# Side-chain swaps in a nanobody against a helix-turn-helix protein

The starting design is a 119-residue nanobody (VHH) that sits across helices and adjoining loops of its target, a helix-turn-helix domain-containing protein.

Target sequence: MSDKTEALVVSPLLDSREVAAYLKVSESTLSRWRSAGTGPPFLRLGGIARYRLDAMDRWLSELEHDHASEI

Starting nanobody: EVQLVESGGGLVQAGGSLRLSCAASGFVENVLLDGWYRQAPGKQRVVVASINILGRTTYANSVKGRFTISRDNAKNTVYLQMNSLKPEDTAVYYCARAYILDDEIKKSWGQGTQVTVSS

Folding the sequences together gives this model.
Amino acid sequence: MSDKTEALVVSPLLDSREVAAYLKVSESTLSRWRSAGTGPPFLRLGGIARYRLDAMDRWLSELEHDHASEI
Amino acid sequence: EVQLVESGGGLVQAGGSLRLSCAASGFVENVLLDGWYRQAPGKQRVVVASINILGRTTYANSVKGRFTISRDNAKNTVYLQMNSLKPEDTAVYYCARAYILDDEIKKSWGQGTQVTVSS
């Protein structure tokens, strides 16, 4: 019973302001990264960028890679 | 650009401990991730531990419970405390820093420090 409810509670969605605070970068930097196709993965919902926290954590972890993460 | 210098390597008996240091200079306010890596002879360089901008740490399974990564922002230095060392931990250890410069994500590597664990 409760397992399905807990399994449906997905990672929070963050807005650009929250992500900027989270990564300690400016919103302008995030906007430039979105335009360049770099930076954390995002979704557009109603034209507004939203970020999944778990996807951001995975993106940060991918910076561990020896040779593929230097964008 | 960031420059990294490792120190603290050496020869130690199995079961012993070492603390590696990675002193960073240059641009440090936009650090996304610091990592420790190792490369044994004839092997690929693999990540051992990392700590990201939020303080979240990740460890390779082979070192969990024995190694601890930490960061001292005031000294701009990243540490790897290595306890209960095994001969299998013998490798050149490298630190690396992923950071932002001119809106680009960049990564710099240290020159490496040798760790040798004798049985």
């Amino acid at each position: 019973m409760s397992d399905k409810t807990e399994a449906l509670v997905v990672s929070p969605l963050l807005d650009s302001r929250e992500v900027a605070a989270y990564l300690k970068v400016s919103e302008s930097t995030l906007s430039r990264w979105r335009s360049a196709g770099t930076g954390p993965p995002f979704l557009r919902l109603g034209g507004i960028a939203r970020y999944r926290l778990d996807a951001m954590d995975r993106w940060l972890s991918e910076l561990e890679h020896d040779h593929a993460s230097e964008i | 650009e960031v420059q990294l210098v490792e120190s603290g390597g050496g020869l130690v008996q199995a079961g012993g401990s070492l603390r590696l240091s990675c002193a960073a200079s240059g641009f440090v306010e936009n650090v996304l991730l610091d990592g420790w890596y190792r490369q044994a002879p004839g092997k690929q360089r693999v990540v051992v531990a990392s700590i990201n901008i939020l303080g979240r740490t990740t460890y390779a399974n082979s070192v969990k419970g024995r190694f601890t990564i930490s960061r001292d922002n005031a000294k701009n230095t990243v540490y790897l405390q290595m306890n209960s060392l095994k001969p299998e931990d013998t490798a050149v250890y490298y630190c690396a820093r992923a950071y932002i410069l001119d809106d680009e994500i960049k990564k710099s590597w240290g020159q490496g420090t040798q760790v040798t664990v004798s049985s």

Numbering is sequential along each chain, with no antibody scheme, and residues belong to the nanobody unless marked as the target's. CDR1 rests on target L63 and E64, CDR2 covers target Y22, L23, K24, D57 and L60, and CDR3 reaches target V25, R32, W33 and W59. Framework residues meet target E64 and D66.

All structures and binding outcomes here come from computer prediction, and none from measurement. Each trial is compared with the incumbent, the best design so far, and only swaps that come out ahead are carried forward.

## Trial 1

In CDR2, N52 lies against target L60, and L54 against target Y22 and L60. What do N52->I and L54->S do together?

Prediction: The pair comes out ahead and becomes the incumbent. I52 contacts target D57 and L60, S54 keeps only target Y22, and R56 loses its salt bridge to target D57. Isoleucine may suit the neighboring leucine better than asparagine does, but neither swap can be credited alone.

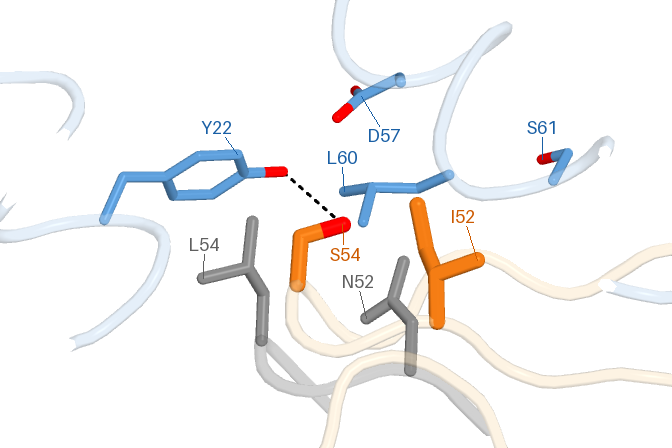
N52->I and L54->S with target Y22, D57, L60 and S61; old side chains are gray, new ones orange and target residues blue. These views use one predicted model apiece and draw its polar contacts as dashes; some don't hold up in repeat predictions, and the text doesn't count them.

## Trial 2

K107 in CDR3 hydrogen-bonds to the backbone of target L63, E64 and H65. How does K107->R fare?

Prediction: It is predicted to be deleterious. Arginine only grazes target L63, and R45 loses its salt bridge to target D66. Lysine's compact ammonium group probably fits this cluster of carbonyls better than a broad guanidinium does.

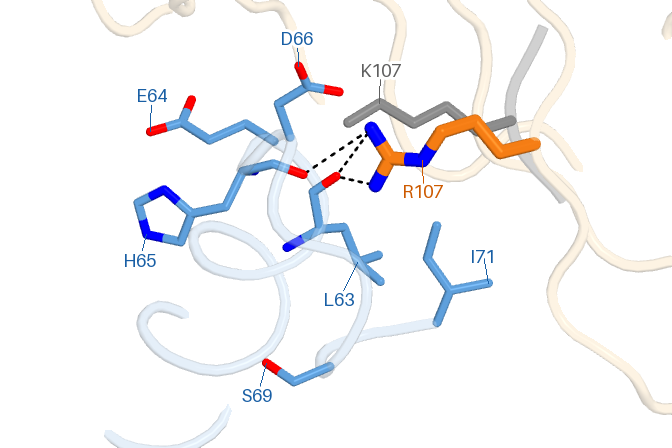
K107->R with target L63, E64, H65 and D66.

## Trial 3

E29 in CDR1 brushes target K24. What follows from E29->Y?

Prediction: The swap is neutral. Tyrosine finds no lasting contact, suggesting a peripheral position, although R56 regains its salt bridge to target D57.

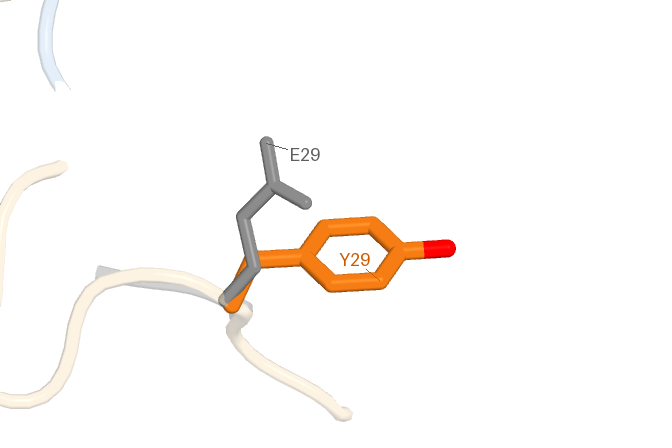
E29->Y, with no target residue near enough to draw.

## Trial 4

D103 in CDR3 hydrogen-bonds to target T29 and forms a salt bridge with target R32. What does D103->L do?

Prediction: This is a predicted loss. Leucine lies against both residues and makes backbone hydrogen bonds with target R32 and W33, but these apparently cannot replace the carboxylate's polar interactions.

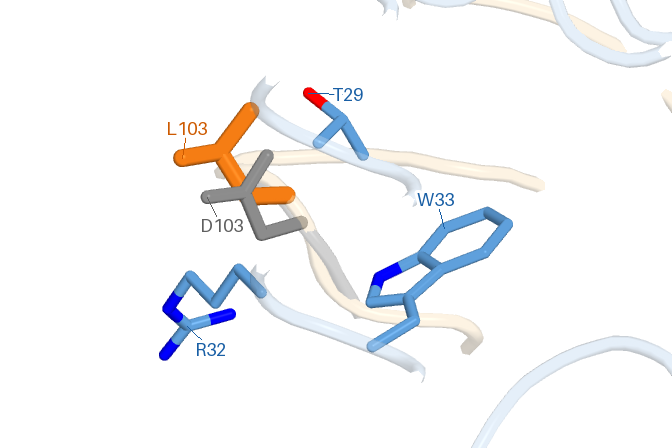
D103->L with target T29, R32 and W33.

## Trial 5

In CDR3, A98 rests on target L63, while K106 skims target S69 and I71. How do A98->V and K106->R fare together?

Prediction: The pair is predicted to be neutral. Valine still meets target L63, and R106 has no stable partner. N30 gains a hydrogen bond to the target backbone while K107 loses one, perhaps an even trade.

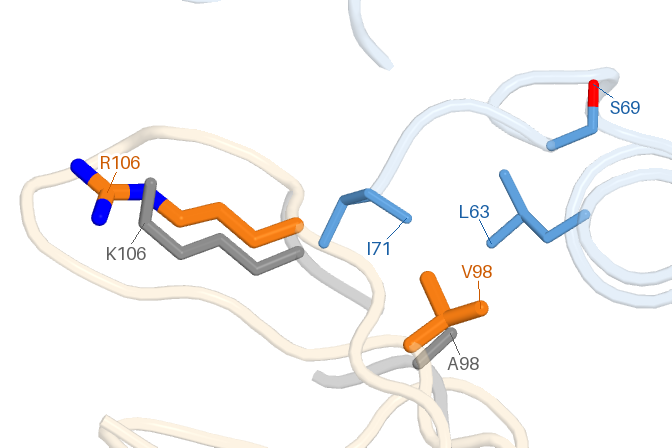
A98->V and K106->R with target L63, S69 and I71.

## Trial 6

L32 in CDR1 nestles against target L60 and L63. What happens with L32->D?

Prediction: A large predicted loss results, and the nanobody can no longer be placed reliably on the target. The likely cause is the cost of burying a charge against leucines.

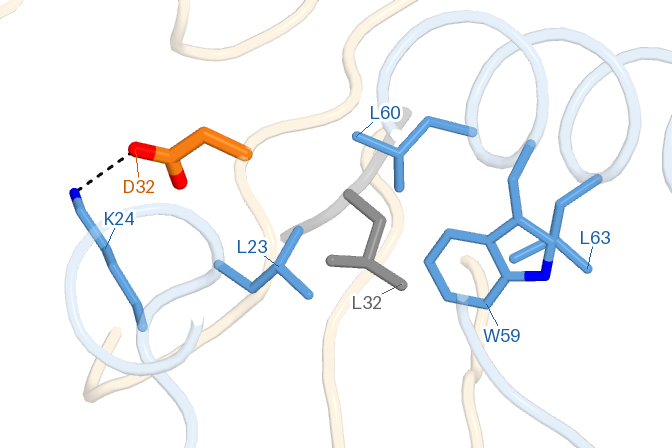
L32->D with target L23, W59, L60 and L63.

## Trial 7

N30 in CDR1 lightly touches target L23 and K24, and A98 meets target L63. What comes of N30->Y with A98->L?

Prediction: The pair comes out behind. Y30 contacts target Y22, L23 and K24 and hydrogen-bonds to the target backbone. L98 stays on target L63, but L32 and L33 lose it. Added bulk may shift CDR1, though either swap could be responsible.

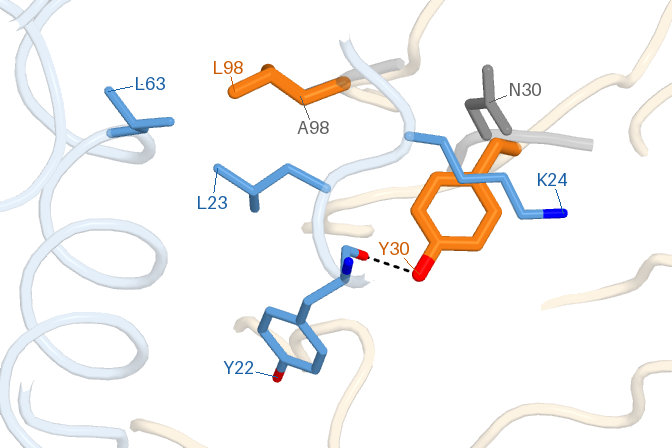
N30->Y and A98->L with target Y22, L23, K24 and L63, the old binder overlaid on the new pose.

## Trial 8

N30 sits just within reach of target L23 and K24. What is the effect of N30->E?

Prediction: The variant is level with the incumbent. Glutamate forms a salt bridge with target K24, but the cost of shedding water may cancel that attraction.

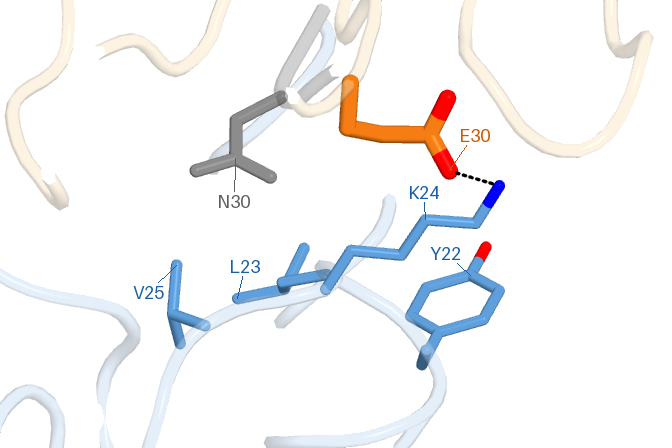
N30->E with target Y22, L23, K24 and V25.

## Trial 9

N30 grazes target L23 and K24, while S108 in CDR3 has no consistent target contact. How do N30->D and S108->Y perform?

Prediction: Together they are predicted to be strongly deleterious. No dependable binding arrangement emerges, so contacts cannot explain the loss, and this trial does not separate the swaps.

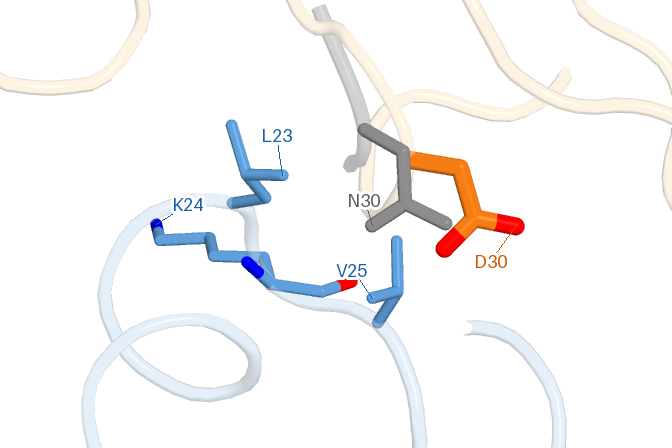
N30->D with target L23, K24 and V25.

## Trial 10

I100 in CDR3 sits against target V25 and W33. What does I100->V change?

Prediction: It brings a predicted gain, and V100 joins the incumbent. Valine keeps both contacts, and I53 picks up target K24. A smaller branched side chain may let the surfaces settle together more easily.

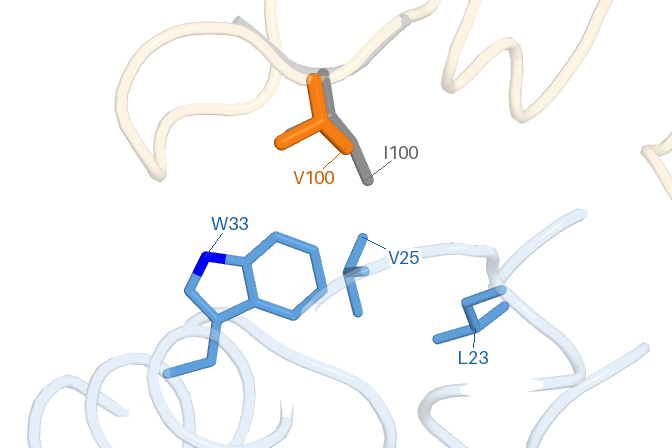
I100->V with target L23, V25 and W33.

## Trial 11

S54 in CDR2 touches target Y22. How does S54->M compare?

Prediction: Methionine comes out behind in the prediction. It touches the same tyrosine, so the contacts leave the loss unexplained.

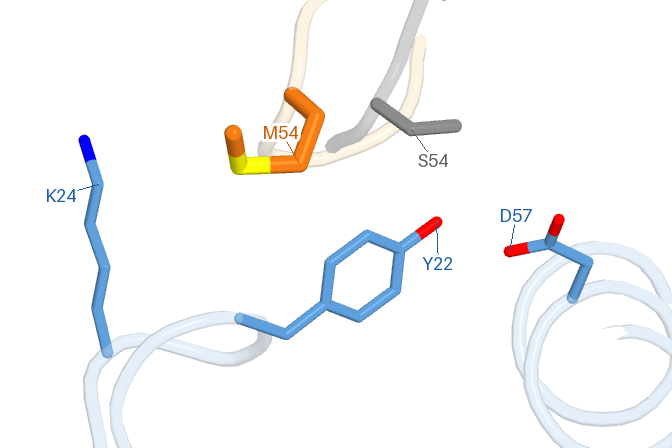
S54->M with target Y22, K24 and D57.

## Trial 12

I52 lies on target D57 and L60. What results from I52->F?

Prediction: The effect is neutral. Phenylalanine covers target L60 and S61, and R56 gains hydrogen bonds, while L33 loses target S61. The site seems to accommodate a ring without rewarding it.

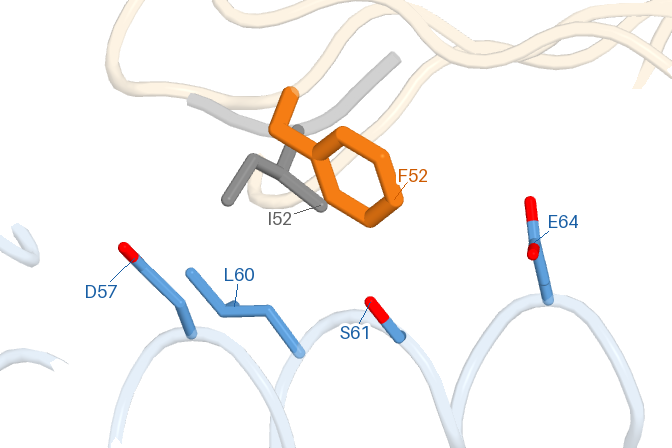
I52->F with target D57, L60, S61 and E64.

## Trial 13

L32 is in contact with target L60 and L63. Where does L32->A leave the design?

Prediction: The swap is predicted to be deleterious. Alanine scarcely reaches either leucine, suggesting that this position needs size as well as nonpolar character.

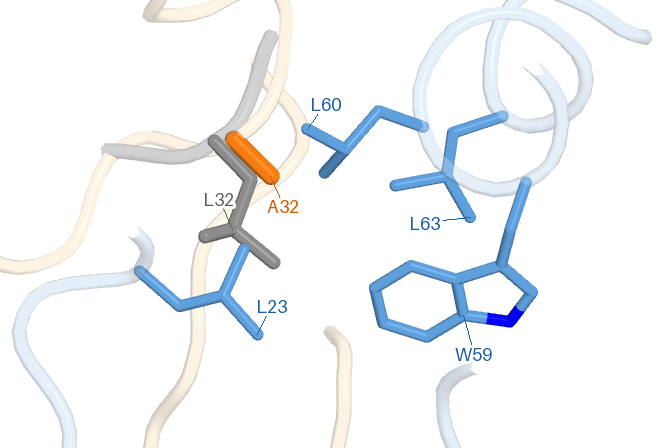
L32->A with target L23, W59, L60 and L63.

## Trial 14

S50 in CDR2 hydrogen-bonds to target E64. What does S50->K bring?

Prediction: Neither gain nor loss is predicted. Lysine bonds to the backbone of target S61 instead. Y37 loses its hydrogen bond to target E64, V47 loses contact with that residue, and R45 trades its salt bridge for contact with target H67. These changes may roughly balance.

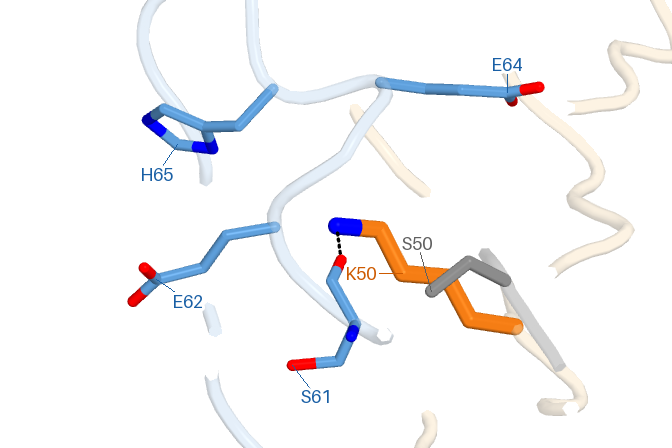
S50->K with target S61, E62, E64 and H65.

## Trial 15

In the incumbent, N30 makes only glancing contact with target K24. How does N30->S fare?

Prediction: Serine is predicted to be beneficial and is carried forward. It rests against target K24 and hydrogen-bonds to the backbone of target L23. Its small, uncharged side chain probably allows a close approach to this helix end.

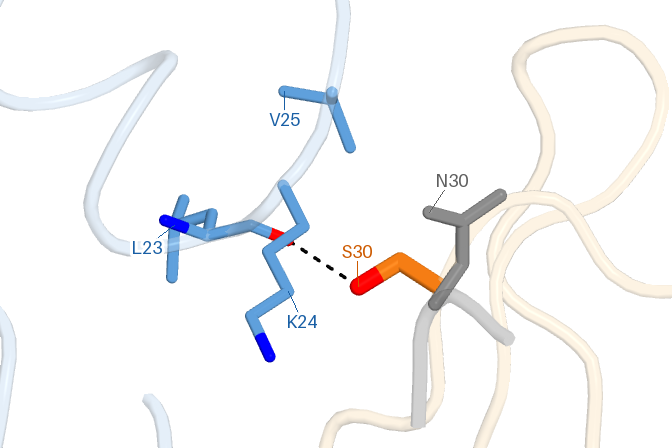
N30->S with target L23, K24 and V25.

## Trial 16

S30 now engages target K24 and the backbone of target L23. What happens with S30->D?

Prediction: The variant comes out far behind. Aspartate loses the hydrogen bond and hardly touches either residue. Since glutamate is neutral relative to asparagine in trial 8, charge alone is an unlikely cause. The shorter aspartate may hold its charge too near the target's backbone carbonyls.

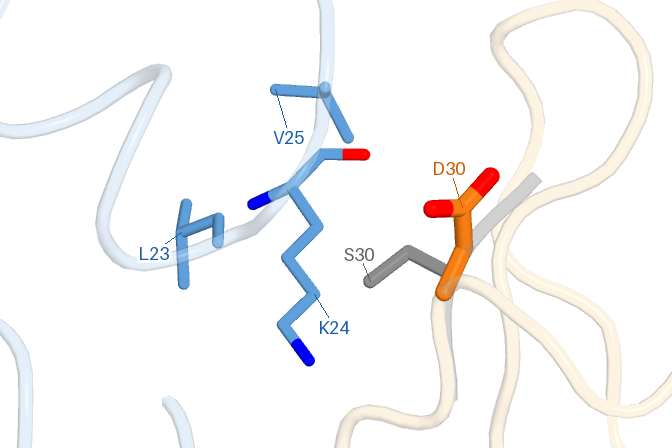
S30->D with target L23, K24 and V25.

## Trial 17

I52 leans on target L60. What is the effect of I52->M?

Prediction: It is predicted to be neutral. Methionine contacts target L60 and S61, as phenylalanine does, suggesting that several hydrophobic shapes serve about equally here.

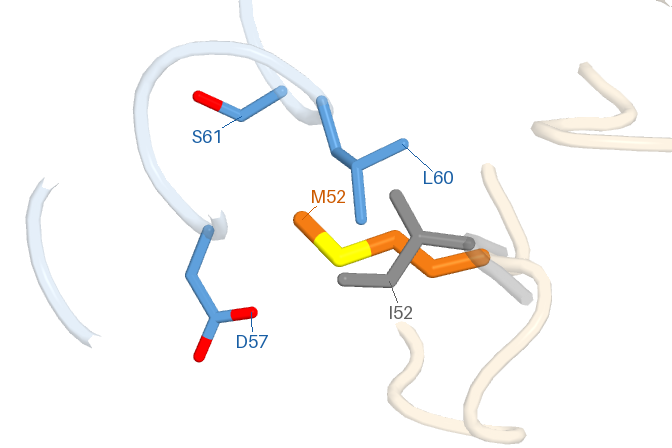
I52->M with target D57, L60 and S61.

## Trial 18

I52 meets target L60, and I53 spans target L23, K24 and L60. How do I52->W and I53->W fare together?

Prediction: They produce a large predicted loss. W52 contacts target L60 and E64, while W53 lies on target Y22 and L23. V47 loses target E64, and S54 loses target Y22. The big rings may displace their neighbors, but their separate effects are unknown.

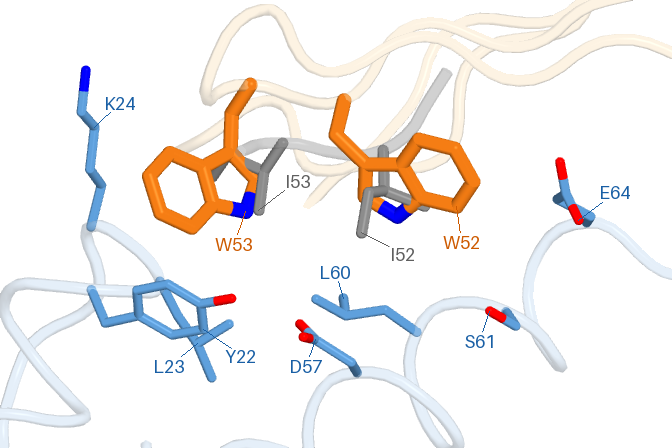
I52->W and I53->W with target Y22, L23, K24, L60 and E64.

## The best design

The incumbent from trial 15 is the best of the series. It carries N30->S, N52->I, L54->S and I100->V and comes out far ahead of the start in the prediction, with a confidently modelled interface.

Final nanobody: EVQLVESGGGLVQAGGSLRLSCAASGFVESVLLDGWYRQAPGKQRVVVASIIISGRTTYANSVKGRFTISRDNAKNTVYLQMNSLKPEDTAVYYCARAYVLDDEIKKSWGQGTQVTVSS

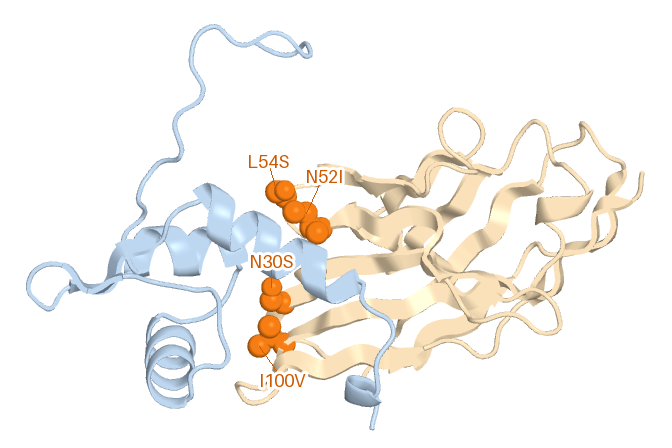
The whole final complex, with the target pale blue, the binder pale orange and side chains that differ from the start as orange spheres.

## What this target wants from a binder

The predictions favor a hydrophobic center of moderately sized side chains. Leucine at 32 covers target W59, L60 and L63, flanked by L33, I53 and A98. Position 52 accepts isoleucine, phenylalanine or methionine against target L60, while position 100 prefers valine to isoleucine against target V25 and W33.

Around that center, they favor specific polar groups: serine at 30 for the backbone of target L23, aspartate at 103 for target T29 and R32, and lysine at 107 for the backbone of target L63 through H65. Y37, R45, V47, S50 and W109 complete the modelled interface at target E64 and D66, although only S50 among them is varied here.

The predictions disfavor aspartate at 30 or 32, alanine at 32, methionine at 54, leucine at 103 and arginine at 107. They also disfavor the bulky pairs Y30 with L98 and W52 with W53.